# Reading a nanobody interface with A3DCH1

The target is the protein with UniProt accession A3DCH1.

Target sequence: NDLLYERTFDEGLCFPWHTCEDSGGKCDFAVVDVPGEPGNKAFRLTVIDKGQNKWSVQMRHRGITLEQGHTYTVRFTIWSDKSCRVYAKIGQMGEPYTEYWNNNWNPFNLTPGQKLTVEQNFTMNYPTDDTCEFTFHLGGELAAGTPYYVYLDDVSLYDP

Starting nanobody, numbered sequentially rather than by an antibody scheme: QLQLVESGGGLVQPGGSLRLSCEASGFTFSDYSMYWYRQAPGKQRELVAFINSSGSLTYADSVKGRFTISRDNAKNTVYLQMNSLRPEDTAIYYCAKDRTSMWGFEEYWGKGTPVTVSS

Co-folded model of the target and the binder:
Amino acid sequence: NDLLYERTFDEGLCFPWHTCEDSGGKCDFAVVDVPGEPGNKAFRLTVIDKGQNKWSVQMRHRGITLEQGHTYTVRFTIWSDKSCRVYAKIGQMGEPYTEYWNNNWNPFNLTPGQKLTVEQNFTMNYPTDDTCEFTFHLGGELAAGTPYYVYLDDVSLYDP
Amino acid sequence: QLQLVESGGGLVQPGGSLRLSCEASGFTFSDYSMYWYRQAPGKQRELVAFINSSGSLTYADSVKGRFTISRDNAKNTVYLQMNSLRPEDTAIYYCAKDRTSMWGFEEYWGKGTPVTVSS
Repeated sequence: NDLLYERTFDEGLCFPWHTCEDSGGKCDFAVVDVPGEPGNKAFRLTVIDKGQNKWSVQMRHRGITLEQGHTYTVRFTIWSDKSCRVYAKIGQMGEPYTEYWNNNWNPFNLTPGQKLTVEQNFTMNYPTDDTCEFTFHLGGELAAGTPYYVYLDDVSLYDP
Repeated sequence: QLQLVESGGGLVQPGGSLRLSCEASGFTFSDYSMYWYRQAPGKQRELVAFINSSGSLTYADSVKGRFTISRDNAKNTVYLQMNSLRPEDTAIYYCAKDRTSMWGFEEYWGKGTPVTVSS
């Protein structure tokens, strides 16, 4: 089963994906057609102001419960029209902000014209936690020269 | 002193309408995304509607077409217009924002305004 309510955006819906604007960060969002892919839509984030911090611009999906002992598959396709970085994580949406998956604390590099498809597994070794979110940080030093687009599609958090 | 104060809740018959307001103070309102959540008895708090600083928005499927979120940055106020109300909309409705600093990561919540939809 997949823990994400909205994964493909193909019906033009994005809920519960939404954005965060913090510390001077500013962004907008829409569900858009993917050029050259009839019937495929993606969540498009517009980064308008990078803000002060990596977390100042986010796109995120909340309402996630991770169960102790379960091994999950994280999958997504992400791309941008500019060279930028994205820090992706799955973790607590409040204090203490424990991160249960974060690509070993490494941001992903996005290269214009190149879609990046990520697929990784992780095991929930902590007690079951119903306060989790899947979020992409795009602000501060991660950002390119604003404004620019970042697209997310085919995003999944699968529990076999 | 950050504050979010909800108002406009009450008792209404099915099919009726209510307009909720949330007045914000203590931060630069126009820079932040705002949320409406609700919590029915015995259930977890759920996101109902979201509006970002630019006015882009999304709604839960259960309320789409019946509820409208809007904001007035000059009045530091976010609204939830609720039309065609149903008994399942009965809940306490909360306004929320994200905190602005790394040390204040939790959503900041108002006290809520109760809405009861019953005949």

All structures and outcomes here are computed predictions, and none was measured in a laboratory.

## Across the binder's CDR loops

Q: The starting design is the first reference, and it has no reliable placement on the target. Is Asn52Trp with Tyr59Trp, both in CDR2, predicted to be harmful or helpful to the complex?

A: Harmful. The mutant also lacks a dependable pose, so no contacts explain the result, and neither tryptophan can be blamed alone.

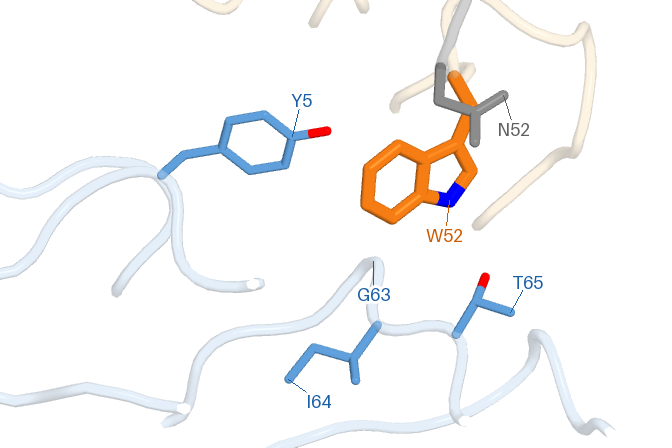
Asn52Trp with target Tyr5, Gly63, Ile64 and Thr65, the old binder overlaid on the new pose (old side chain gray, new one orange, target residues blue). Throughout, dashed lines are the polar contacts of just the one model drawn; the description keeps to bonds found in a majority of the models.

Q: Thr100 lies in CDR3 of the same reference, so its partners are unknown. Does Thr100Lys favour predicted binding or disfavour it?

A: Neither, it seems. Lys100 is modelled against target Trp55, but that contact brings no clear advantage, and the substitution is not kept.

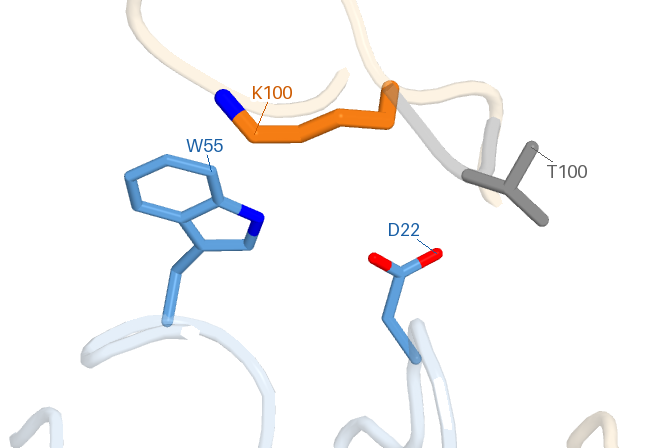
Thr100Lys with target Asp22 and Trp55, the old binder overlaid on the new pose.

Q: Ser33Asp in CDR1 and Asn52Arg in CDR2 replace residues with no established contacts. Is this double mutant predicted to improve on the reference?

A: No, it is a step backward. Its placement stays uncertain, so the structure cannot show whether the new acid, the new base or both are responsible.

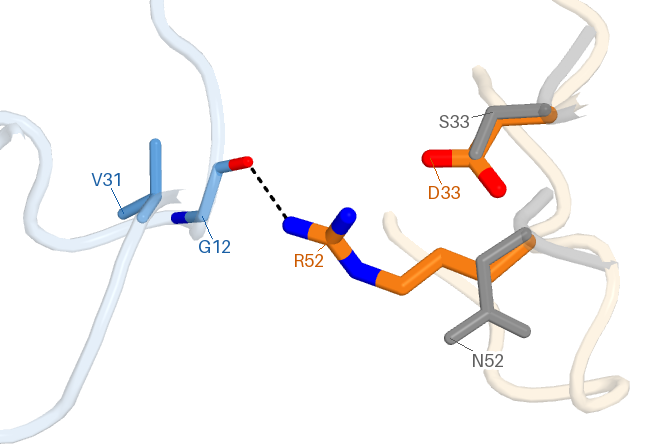
Ser33Asp and Asn52Arg with target Gly12 and Val31, the old binder overlaid on the new pose.

Q: Asn52Ser in CDR2 and Phe105Thr in CDR3 also alter residues whose partners are undefined. Would ordering this mutant be expected to give a better binder than the reference?

A: Yes, a far better one by prediction, and it becomes the reference. Ser52 hydrogen-bonds to target Asp28. Thr105 rests against target Cys20 and Asp22 and hydrogen-bonds to target Gln58 and Arg60. Small hydroxyl side chains plausibly fit these polar strands better than the larger originals, though the credit cannot be divided between the substitutions.

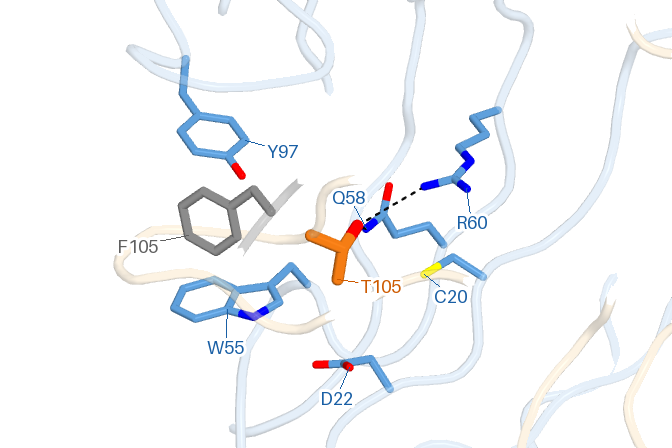
Phe105Thr with target Cys20, Asp22, Trp55, Gln58, Arg60 and Tyr97.

## Facing the target's strands

Q: In CDR2, Phe50 lies against target His18, Thr19 and Phe29, while Ser52 bonds to target Asp28. Claim: Phe50Tyr with Ser52Asn is predicted to bind better than the reference. Agree or disagree?

A: Disagree; it is predicted to bind far worse and has no trustworthy pose. The tyrosine hydroxyl may crowd a snug patch, or the restored asparagine may suit target Asp28 poorly. This mutant cannot separate those explanations.

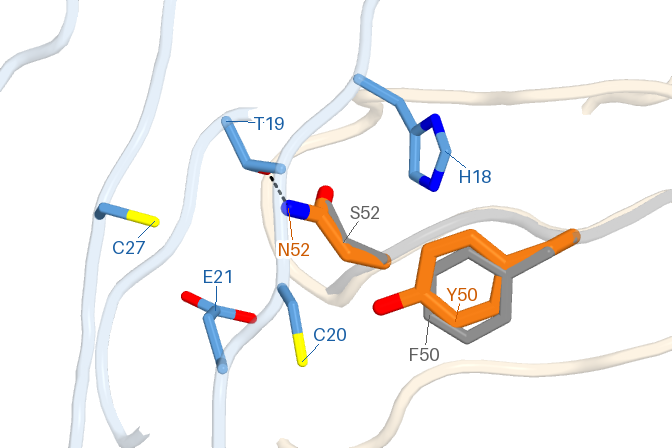
Phe50Tyr and Ser52Asn with target His18, Thr19, Cys20, Glu21 and Cys27, the old binder overlaid on the new pose.

Q: Asp98 in CDR3 touches target Cys20 and forms a salt bridge with target Arg60. Is Asp98Met harmful or helpful to the modelled complex?

A: Very harmful. The binder can no longer be placed with confidence. Methionine has no charge to pair with the arginine, which suggests that the salt bridge is an important anchor.

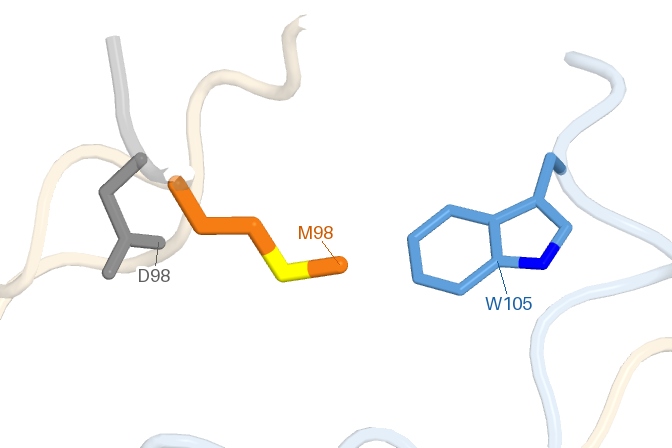
Asp98Met with target Trp105, the old binder overlaid on the new pose.

Q: Ser33 in CDR1 hydrogen-bonds to target Glu21. Does Ser33Thr favour predicted binding or disfavour it?

A: It strongly disfavours it, and the pose becomes uncertain. Threonine keeps the hydroxyl, so the likely trouble is its extra methyl group, which could crowd the site or turn the hydroxyl away from the glutamate.

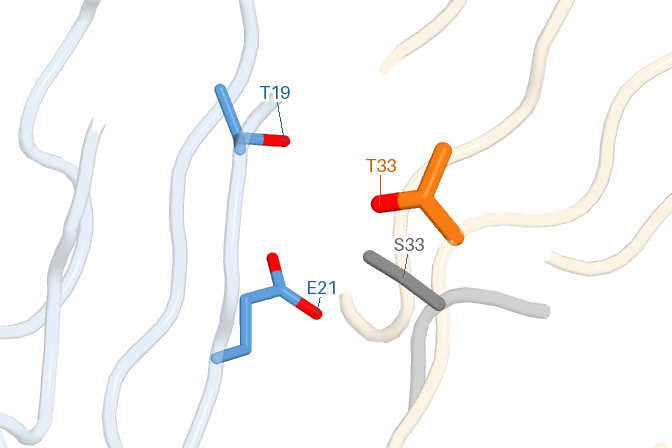
Ser33Thr with target Thr19 and Glu21.

Q: Leu57 in CDR2 only grazes target Phe29. Is Leu57Ser predicted to be an improvement on the reference?

A: Yes, a large improvement, and this mutant is the new reference. Ser57 is just as marginal a contact for Phe29, but other binder residues change their interactions. Ser52 now sits against target Phe29, Ser56 loses its hydrogen bond to that residue's backbone, and Glu107 stops packing against target Arg62. A smaller, polar side chain may let CDR2 settle more comfortably, although these shifts do not explain the size of the gain.

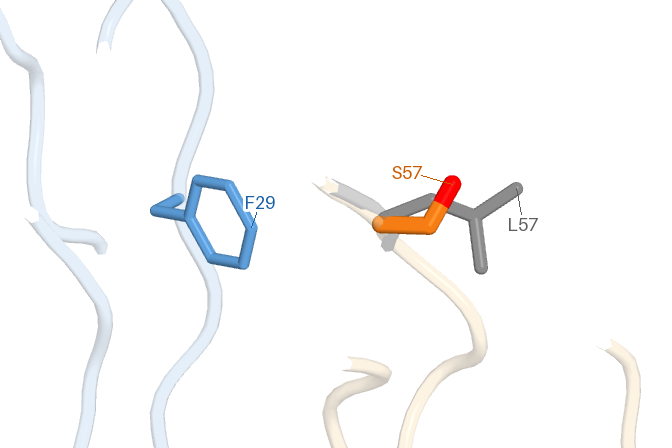
Leu57Ser with target Phe29.

## CDR3 and the target's loops

Q: Binder Ser101 leans on target Tyr97 and hydrogen-bonds to it. Would ordering Ser101Glu be expected to give a better binder than the reference?

A: No, the prediction is a far worse binder with no dependable pose. Glutamate is longer and charged, and it may be hard to accommodate beside the aromatic ring, especially on a surface that already carries acidic residues.

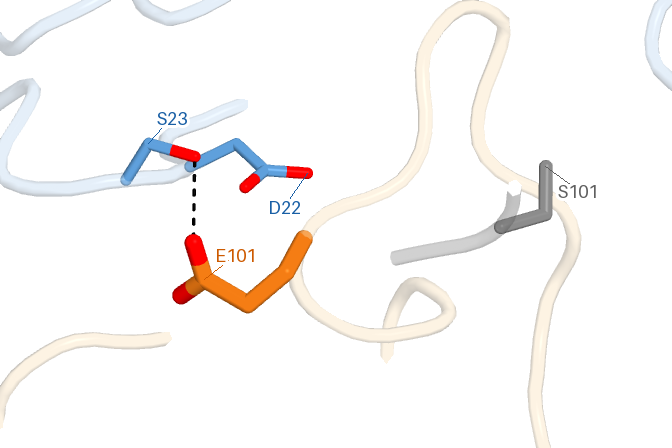
Ser101Glu with target Asp22 and Ser23, the old binder overlaid on the new pose.

Q: Binder Glu106 makes only glancing contact with target Tyr97. Claim: the Glu106Tyr mutant is a better predicted binder than the reference. Agree or disagree?

A: Disagree; it is computed to bind far worse. Tyr106 does lie against target Gly94 and Tyr97. Binder Tyr35 also gains a hydrogen bond to target His18, and binder Thr100 now rests on target Asp22 and Trp55.

However, Thr100 loses its hydrogen bond to target Ser23, binder Thr105 loses its backbone bond to target Tyr97, and binder Ser52 no longer packs against target Phe29. The bulky ring seems to gain its contacts by disturbing a better arrangement.

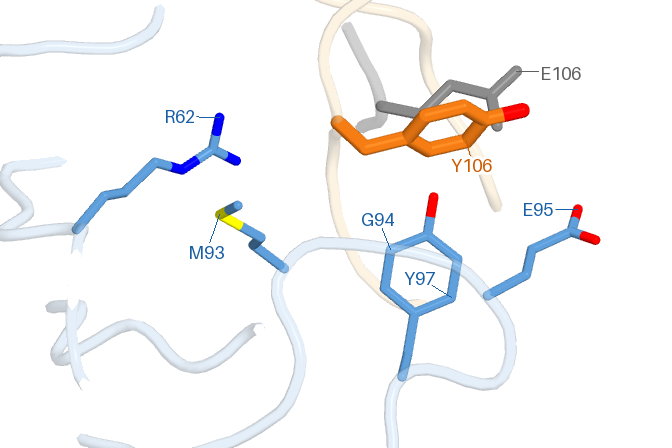
Glu106Tyr with target Arg62, Met93, Gly94, Glu95 and Tyr97.

Q: Binder Ser101 still meets target Tyr97 through both packing and a hydrogen bond. Is Ser101Val predicted to be harmful or helpful to the complex?

A: Slightly helpful, and it is carried into the reference. Val101 gives up the hydrogen bond but stays against Tyr97, while binder Thr105 loses contact with target Cys20. Taken with the glutamate result, this suggests that a compact, uncharged side chain matters more here than hydrogen bonding.

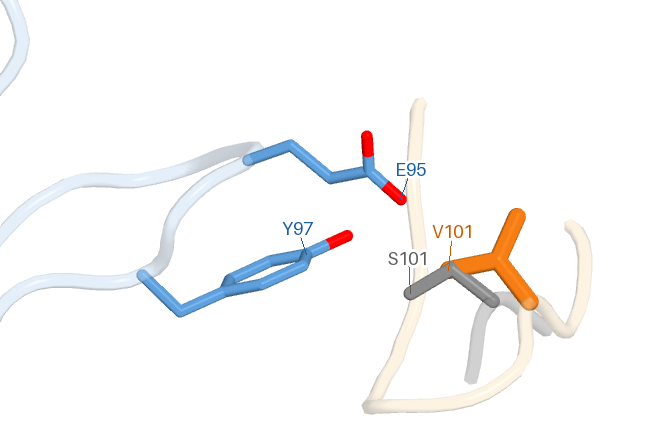
Ser101Val with target Glu95 and Tyr97.

Q: Binder Met102 just brushes target Trp55. Does Met102Asp favour modelled binding or disfavour it?

A: It disfavours it heavily, leaving no reliable pose. Losing so light a contact does not account for that. Methionine may support the shape of CDR3, or a negative charge may be costly in this part of the loop.

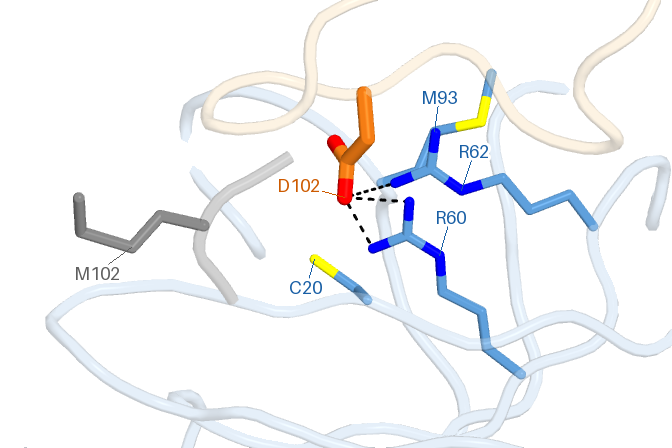
Met102Asp with target Cys20, Arg60, Arg62 and Met93, the old binder overlaid on the new pose.

Q: Binder Thr100 hydrogen-bonds to target Asp22 and Ser23. Is Thr100Gly predicted to improve on the reference?

A: No, it is a long step backward. Gly100 reaches Asp22 through its backbone but has no bond to Ser23. Elsewhere, binder Gln44 gains a hydrogen bond to target Asp130, the backbone of binder Gly104 bonds to target Trp55, and binder Thr105 regains target Cys20. Binder Thr58 loses its bond to the backbone of target Phe15, and binder Lys64 parts from target Leu13.

Removing the hydroxyl and loosening the loop probably lets the whole binder shift into a less favourable position.

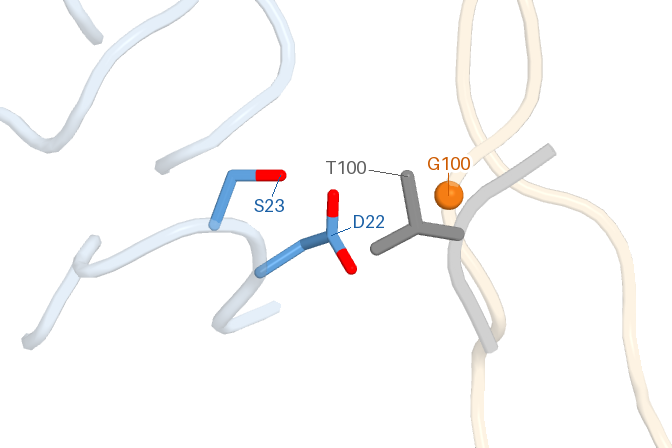
Thr100Gly with target Asp22 and Ser23.

Q: The reference retains Thr100 and its bonds to target Asp22 and Ser23. Would ordering Thr100Ser be expected to give a better binder?

A: No, a roughly equivalent one is predicted, so threonine stays. Ser100 bonds to the same partners, which suggests that the hydroxyl matters and the methyl group is dispensable. Lysine was also neutral here, but it was tried in the starting design, where these bonds were not established.

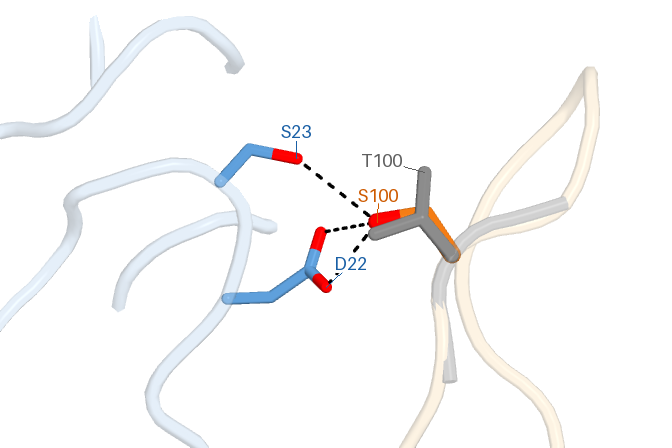
Thr100Ser with target Asp22 and Ser23.

## The whole interface

The best design in the series carries Asn52Ser, Leu57Ser, Ser101Val and Phe105Thr. Its interface is modelled with confidence, and it is predicted to bind far better than the start.

Its sequence is: QLQLVESGGGLVQPGGSLRLSCEASGFTFSDYSMYWYRQAPGKQRELVAFISSSGSSTYADSVKGRFTISRDNAKNTVYLQMNSLRPEDTAIYYCAKDRTVMWGTEEYWGKGTPVTVSS

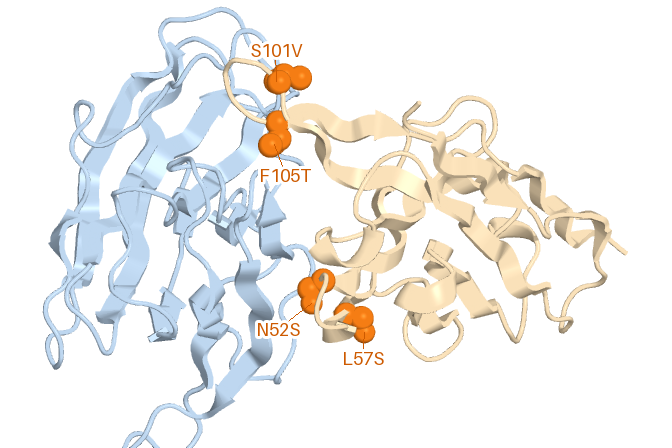
The final complex, with the target pale blue, the binder pale orange and the side chains that differ from the start as orange spheres.

The predictions favour small hydroxyl side chains facing the target's acidic residues. Binder Ser33 and Ser53 bond to target Glu21, and binder Ser52 and Ser56 to target Asp28. Either threonine or serine at binder position 100 reaches target Asp22 and Ser23. Binder Thr105 also rests on Asp22, with its backbone bonded to target Tyr97. The target's arginines take acidic partners, Arg60 pairing with binder Asp98 and Arg62 with binder Glu107.

The target's aromatic residues provide much of the packing surface. Binder Phe50 covers target His18, Thr19 and Phe29, with binder Tyr35 also against His18. Binder Leu47, Thr58 and Ala60 meet target Phe15, while binder Val101 and Trp103 meet target Tyr97. Many of these positions were never varied alone, so their roles rest mainly on the modelled structure.

The predictions also favour serine over leucine at binder position 57 and a compact, uncharged residue at 101. They argue against acids at 101 or 102, glycine at 100, tyrosine at 106, trading the charge of Asp98 for methionine, and combining Tyr50 with Asn52. At position 33, even threonine's extra methyl group appears best avoided.